# Substitutions in a nanobody against a Burkholderiaceae phosphotransferase

The target was a phosphotransferase from Burkholderiaceae, or possibly one domain of it.

Target sequence: MTNRMGLQGRGSARLTFTAAQFESEILLVSNDYTANAKNVMEVLRLSARAGTEVRIQAIGPDEVAAVKVIAALLTE

Starting nanobody, numbered sequentially along the chain: EVQLVESGGGLVQAGGSLRLSCVASGITSSSNMMAWYRQPPGNERDWVATIIGSLEVYADSVKGRFTVSRDNAKNTLYLQMNSLEPEDTATYYCWDIDYQIWGQGTLVTVSS

Modelled complex:
């Protein structure tokens, strides 16, 4: 679940906007840093960590769909 | 100017079907990442379905009844809506994830 290139530049804005449309809370976890996927500044900070793999954690009524969509965005 | 134009909305009886289209105009390249959203009267905009490449993901409320698809040659996103219920009444919007733009919306009204 680990295409970090999807987070750089426009990728962080795409991910943040898309994450905001889900009711679930969505976290991107890399090493010991955790970003709220709905907060563009936290996502940008994550994207600045070159070589970092990212796990997705979602909790909420649409958590399965949220993980699938966010994972697909990260792999683009 | 880049625009997304939805069409296919209208009034339909419960149990009926409609097919929505979303055509990108002013764009010469296809988008790989698009979604459908809907805004029921008096409510917030809700996610319906997303298509990214070959991946299709649906909200639980529409799974099994709605199908998203796209024709890359026509830069057109489709939403096939079957077994419509009054709760599906909403203005339906397409969203292009890459360009981050909305269409104008098309109204779907499902009567009982």
């Amino acid at each position: 679940m680990t295409n970090r290139m999807g987070l750089q530049g426009r990728g962080s804005a795409r991910l943040t906007f898309t994450a905001a449309q889900f009711e679930s809370e969505i976290l991107l976890v890399s090493n010991d840093y955790t970003a709220n996927a709905k907060n563009v500044m936290e996502v940008l900070r994550l994207s600045a960590r070159a070589g970092t793999e990212v796990r997705i954690q979602a909790i909420g009524p649409d958590e399965v769909a949220a993980v699938k969509v966010i994972a697909a965005l990260l792999t683009e | 100017e880049v625009q997304l134009v939805e069409s296919g909305g209208g009034l339909v009886q419960a149990g009926g079907s409609l097919r929505l289209s979303c055509v990108a105009s002013g764009i010469t390249s296809s988008s790989n990442m698009m979604a459908w959203y809907r805004q029921p009267p008096g409510n917030e905009r809700d996610w319906v379905a997303t298509i990214i490449g070959s991946l299709e993901v649906y909200a639980d409320s529409v799974k099994g009844r709605f199908t998203v698809s796209r024709d890359n040659a026509k830069n057109t996103l489709y939403l096939q809506m079957n077994s419509l219920e009054p709760e599906d009444t909403a203005t339906y919007y397409c969203w292009d994830i890459d360009y981050q733009i909305w269409g104008q919306g098309t109204l779907v009204t499902v009567s009982s």

All structures and outcomes here came from computational predictions, and none was measured.

## V57->F

The modeled complex suggested that V57->F loosened binding relative to the starting design. The substitution put a large aromatic ring in place of a small branched side chain in CDR2. Neither version could be placed reliably on the target, so contacts offered no explanation. The starting design remained the incumbent, the best design so far.

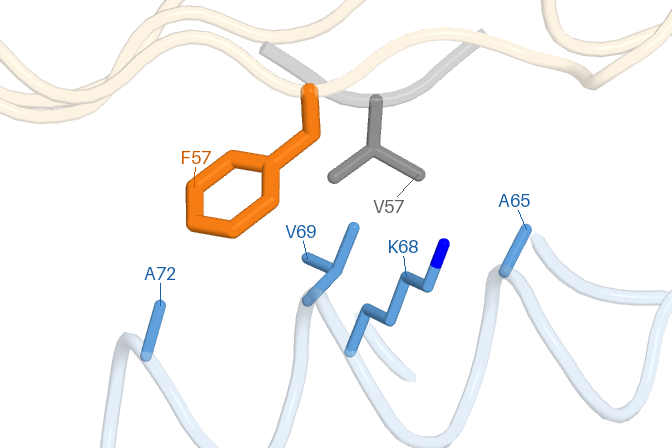
V57->F is shown with the old side chain in gray, the new one in orange, and target residues A65, K68, V69 and A72 in blue. The close-ups each come from a single predicted structure, whose polar contacts are dashed; the text counts only contacts that most of the models share.

## Y58->F

Y58->F raised the binder's predicted affinity. The substitution removed a hydroxyl from a CDR2 ring. The earlier design had no dependable placement, and F58 made no consistent contact with the target, so any benefit may have been indirect. This candidate became the incumbent.

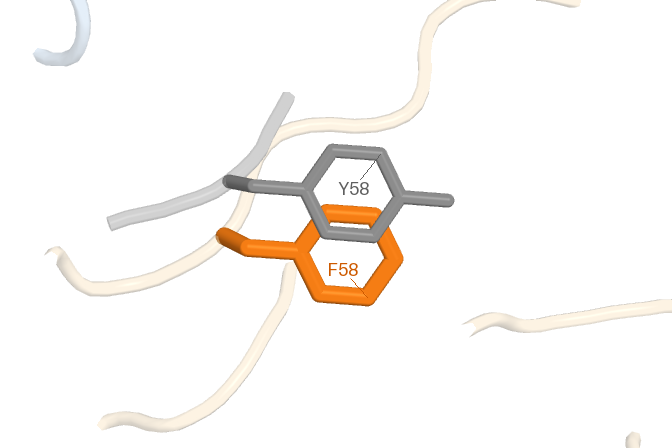
Y58->F is shown with no target residue near enough to be drawn.

## N32->L

With N32->L in place, the binder was predicted to hold the target far more loosely. In CDR1, N32 had formed a hydrogen bond to target E76, whereas the candidate had no trustworthy binding orientation. A leucine side chain cannot donate a hydrogen bond to a carboxylate, which plausibly explained the loss. N32 was kept.

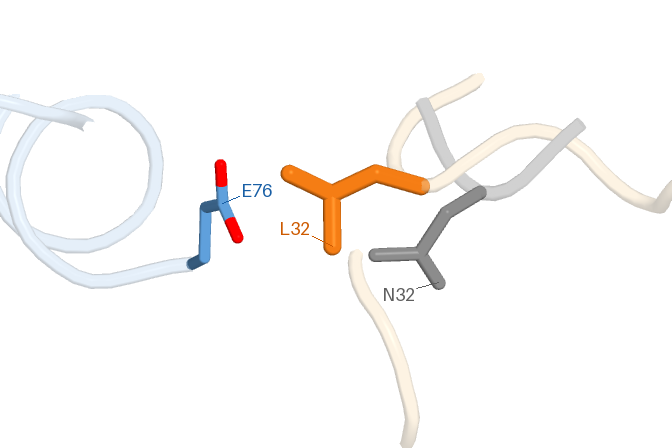
N32->L is shown beside target E76.

## M33->P and Y99->Q

For the candidate combining M33->P and Y99->Q, predicted binding improved. In CDR1, M33 had rested against target R14 and E76, and the shorter proline kept only the E76 contact. In CDR3, Y99 had merely grazed target R10, while Q99 made a backbone hydrogen bond to it.

Proline may have stiffened its loop, or the new hydrogen bond may have anchored CDR3. Because the substitutions arrived together, neither could be credited alone. Both were carried forward.

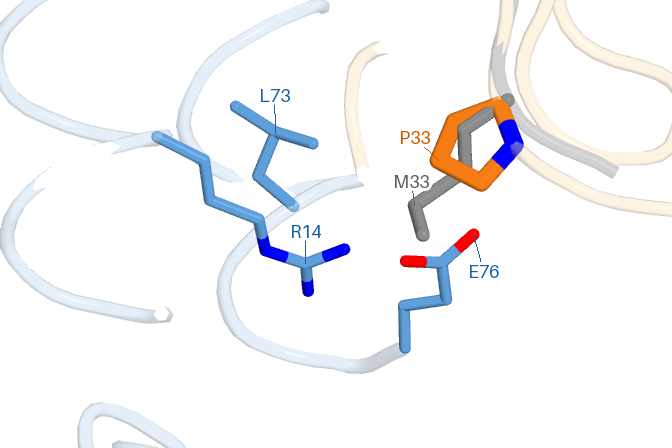
M33->P is shown with target R14, L73 and E76.

## Q100->R

Against the target, the Q100->R form was predicted to perform far worse than the incumbent. Q100 in CDR3 had lain against target R14. The arginine instead formed a salt bridge with target E23, and the binder sat in a different orientation. Repulsion from target R14 may have encouraged that shift, and the new ion pair apparently did not make up for it. Q100 stayed.

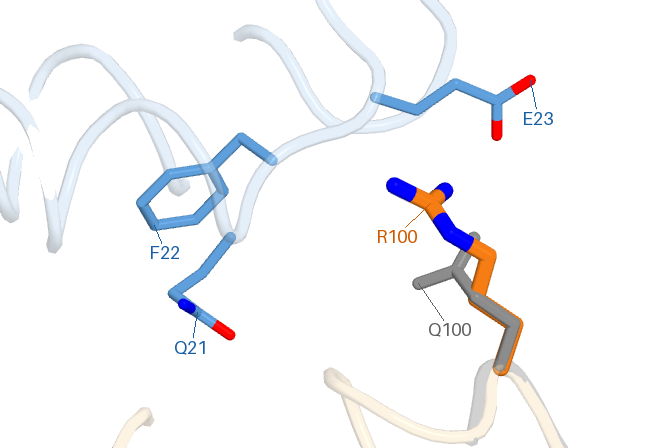
Q100->R is shown with target Q21, F22 and E23, with the old binder superimposed on the new pose.

## P33->K

Modeling suggested that P33->K loosened binding compared with the incumbent. The CDR1 proline had touched target E76. Lysine might have paired with that acidic residue, but it lay against target R14 instead, bringing positive charges together. That repulsion, perhaps along with the loss of proline's rigidity, was a likely cause. P33 was retained.

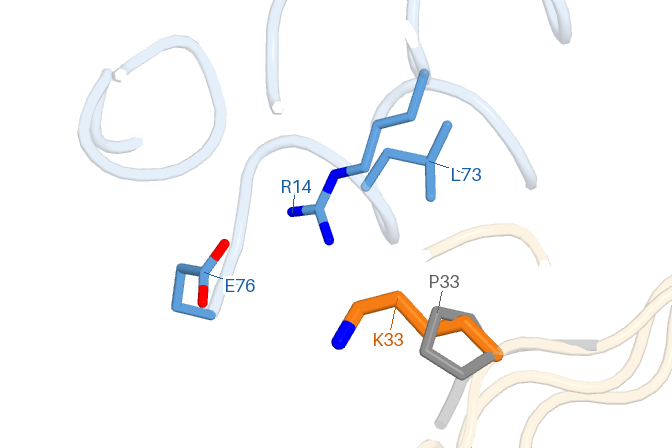
P33->K is shown among target R14, L73 and E76.

## T50->H

The effect of T50->H was a large rise in predicted affinity. T50 in CDR2 had contacted target V69, and histidine kept that contact while also reaching target F22. Elsewhere, binder I52 gained contact with target V69, and binder I97 with target L73.

The larger, flat imidazole ring probably filled space that threonine could not, helping the binder settle against this hydrophobic patch. The candidate became the incumbent.

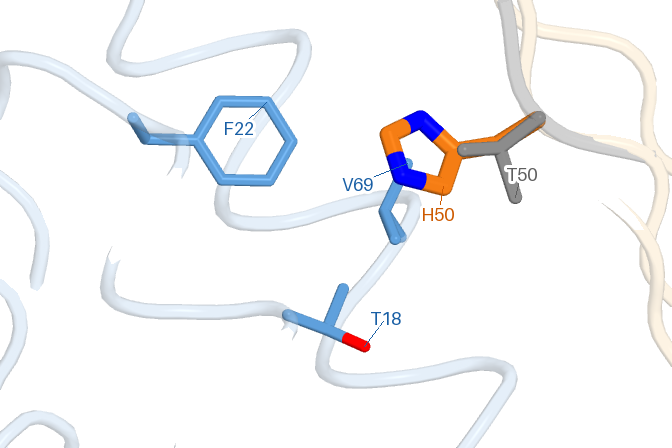
T50->H is shown with target T18, F22 and V69.

## I52->F

Once I52->F was introduced, the binder was expected to bind much more loosely. I52 in CDR2 had nestled among target V69, A72, L73 and E76, but with phenylalanine no reliable complex emerged. Both side chains are hydrophobic, so shape was the likelier problem: a broad, rigid ring may not have fitted where isoleucine did. I52 was kept.

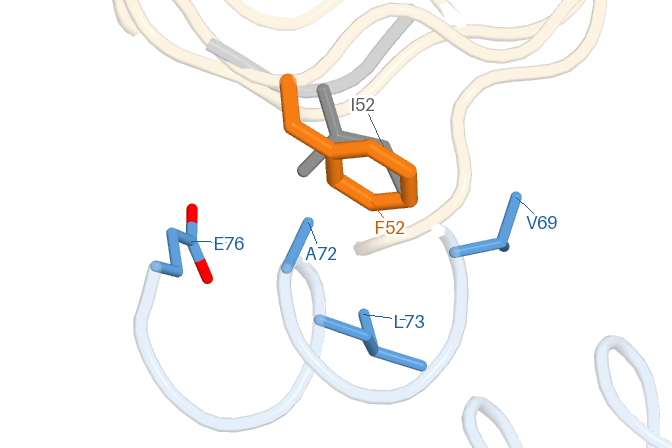
I52->F is shown with target V69, A72, L73 and E76.

## P33->Y

For the P33->Y candidate, computed binding deteriorated sharply. In the incumbent, P33 of CDR1 now leaned on target L73, and tyrosine touched the same residue, so the contacts did not explain the drop. As with lysine, a longer side chain and a freer backbone may have disturbed the loop. The candidate was set aside.

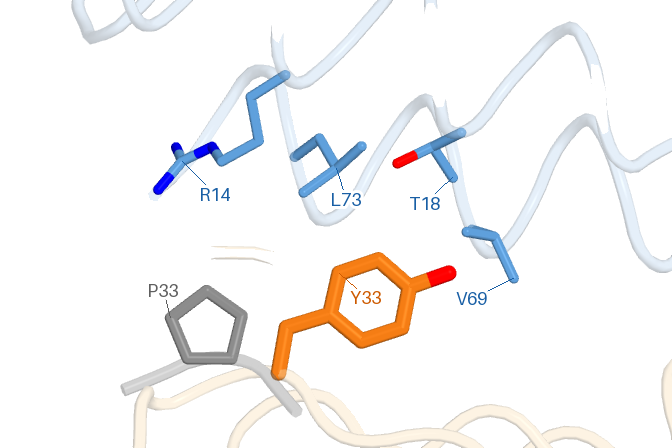
P33->Y is shown with target R14, T18, V69 and L73.

## L55->E

The L55->E form performed about on a par with the incumbent in the predictions. L55 in CDR2 had lain against target K68. Glutamate contacted target A72 instead, without forming a salt bridge to the lysine, and binder I97 lost its contact with target L73. The position seemed to tolerate a negative charge without profiting from it, and the incumbent kept L55.

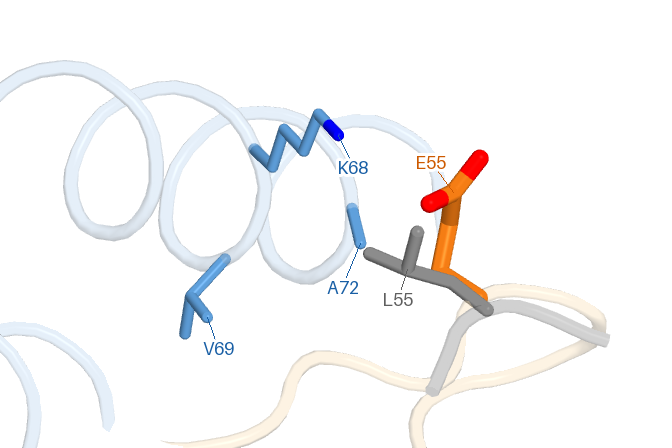
L55->E is shown beside target K68, V69 and A72.

## L55->I

The model suggested that L55->I greatly loosened binding relative to the incumbent. Where leucine had met target K68, the isoleucine candidate could not be positioned with confidence. Lost hydrophobicity was an unlikely cause, since isoleucine is similarly nonpolar and glutamate had been tolerated. Unlike leucine and glutamate, isoleucine branches right beside the backbone, which may have strained CDR2. L55 stayed.

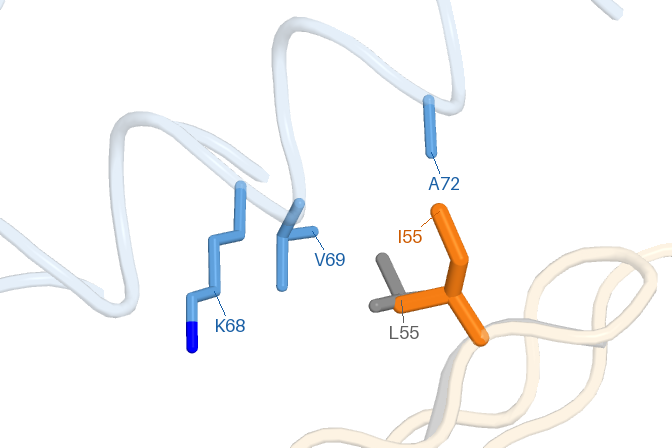
L55->I is shown with target K68, V69 and A72, with the candidate overlaid on the incumbent's pose.

## I97->F and D98->S

Together, I97->F and D98->S lowered predicted affinity by a wide margin. In CDR3, I97 had contacted target R14 and L73, while D98 had made a backbone hydrogen bond to target R10 and a salt bridge with target R14. The candidate's placement was uncertain.

Serine lacked the charge for that salt bridge, and phenylalanine may have crowded the space isoleucine had occupied. Either or both could have been responsible, and neither was adopted.

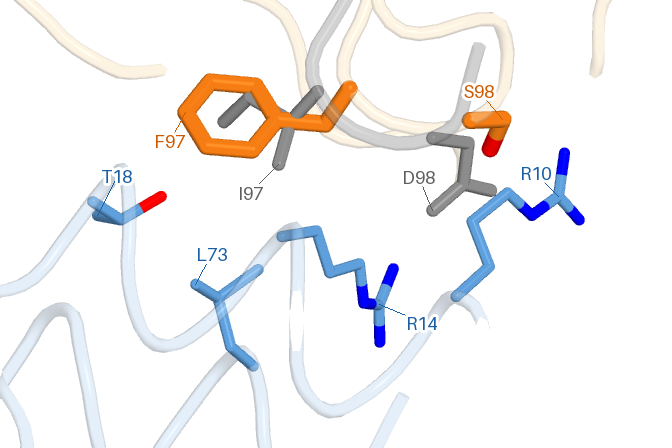
I97->F and D98->S are shown with target R10, R14, T18 and L73, with the candidate overlaid on the incumbent's pose.

## V57->P and D98->T

With V57->P and D98->T installed, the binder was predicted to bind far more loosely. V57 in CDR2 had sat against target A65, K68 and V69, and D98 in CDR3 had engaged target R10 and R14. No dependable arrangement remained afterward.

Proline may have distorted the CDR2 backbone, while threonine, like serine, removed the charge that paired with target R14. The substitutions were not tested separately, so the cause stayed open. Both were dropped.

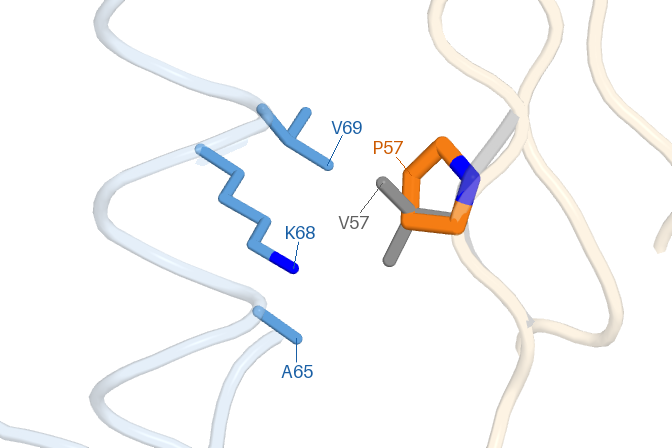
V57->P is shown with target A65, K68 and V69, with the candidate overlaid on the incumbent's pose.

## P33->N

For the P33->N candidate, modeled binding deteriorated markedly. Proline had touched target L73, whereas asparagine left the binder without a well-defined position. Asparagine is fairly small, so bulk alone could not account for the results at this CDR1 site. Lysine, tyrosine and asparagine all lacked proline's compact, nonpolar, backbone-restraining ring, which was plausibly what mattered. P33 remained.

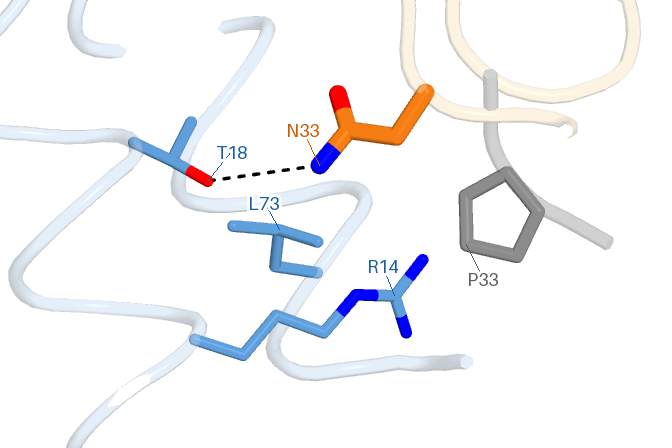
P33->N is shown with target R14, T18 and L73.

## L55->R

Against the target, the L55->R form was predicted to fare much worse than the incumbent. Leucine's contact with target K68 gave way to a complex too uncertain to interpret. An arginine at this CDR2 position may have been repelled by that lysine, a reading consistent with the tolerance for glutamate. The incumbent was unchanged.

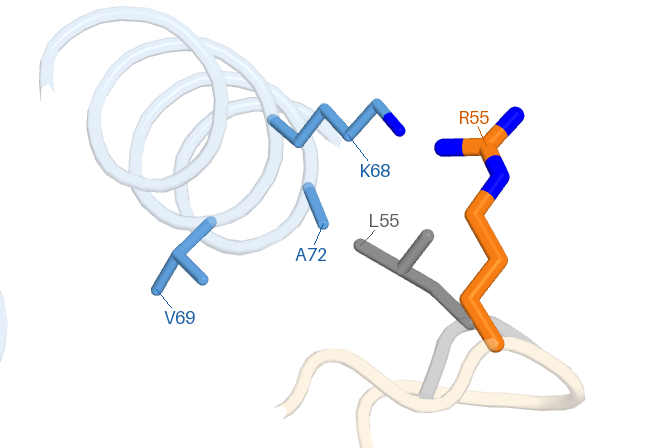
L55->R is shown with target K68, V69 and A72, with the candidate overlaid on the incumbent's pose.

## I97->W

Modeling suggested that I97->W severely loosened binding compared with the incumbent. I97 in CDR3 had fitted against target R14 and L73, but the tryptophan candidate found no convincing placement. The indole was probably too large for that space. This agreed with the earlier candidate carrying phenylalanine here, although that one had also lost D98. I97 was kept.

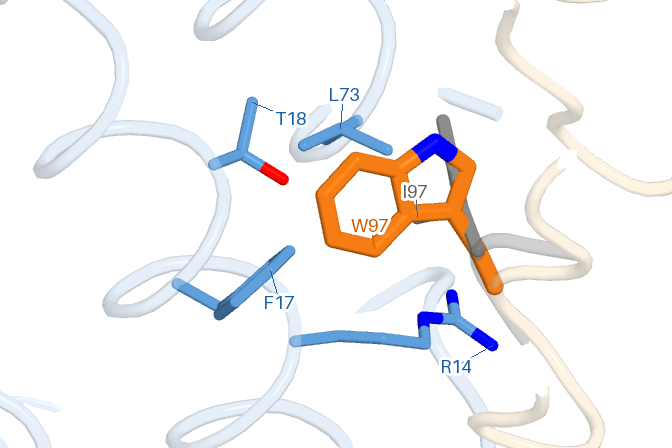
I97->W is shown with target R14, F17, T18 and L73.

## The design carrying M33->P, T50->H, Y58->F and Y99->Q

The best design overall combined M33->P, T50->H, Y58->F and Y99->Q. It was predicted to bind far better than the starting nanobody, and its interface was modeled with confidence.

Final sequence: EVQLVESGGGLVQAGGSLRLSCVASGITSSSNPMAWYRQPPGNERDWVAHIIGSLEVFADSVKGRFTVSRDNAKNTLYLQMNSLEPEDTATYYCWDIDQQIWGQGTLVTVSS

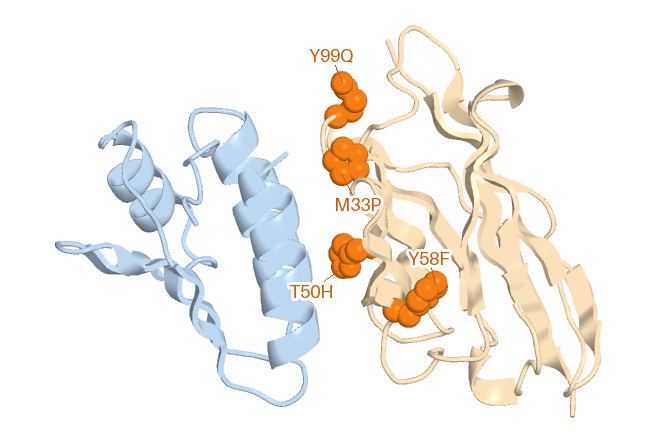
The whole final complex is shown with the target in pale blue, the binder in pale orange, and the side chains that differ from the start as orange spheres.

## What the predictions favored against this target

The predictions favored closely fitting, largely nonpolar side chains along the target's helical surface from A65 to L73. Binder I52, V57 and I97 supplied branched aliphatic groups, P33 set a compact ring against target L73, and H50 spanned target F22 and V69. Aromatic residues covered the neighboring surface, although they were never varied: binder W95 and W102 met target F17, Y37 met target Q21, and W47 contacted target Q21, F22 and A65 while hydrogen bonding to the Q21 backbone.

Near the target's charged residues, the favored design had acidic D98 and neutral Q100 beside target R14, and leucine at binder position 55 beside target K68, with glutamate about as good there. Polar N32 was preferred to leucine when tested. Binder F58 and Q99 were carried along without a clear contact role in the final interface.

The predictions argued against large aromatic rings at binder positions 52 and 97, against isoleucine at 55, and against replacing P33. They also disfavored positive charge at binder positions 33, 55 and 100, which faced or approached target R14 or K68. More tentatively, they favored keeping valine at 57 and the negative charge at 98, since those residues were changed only in an uncertain complex or alongside another substitution.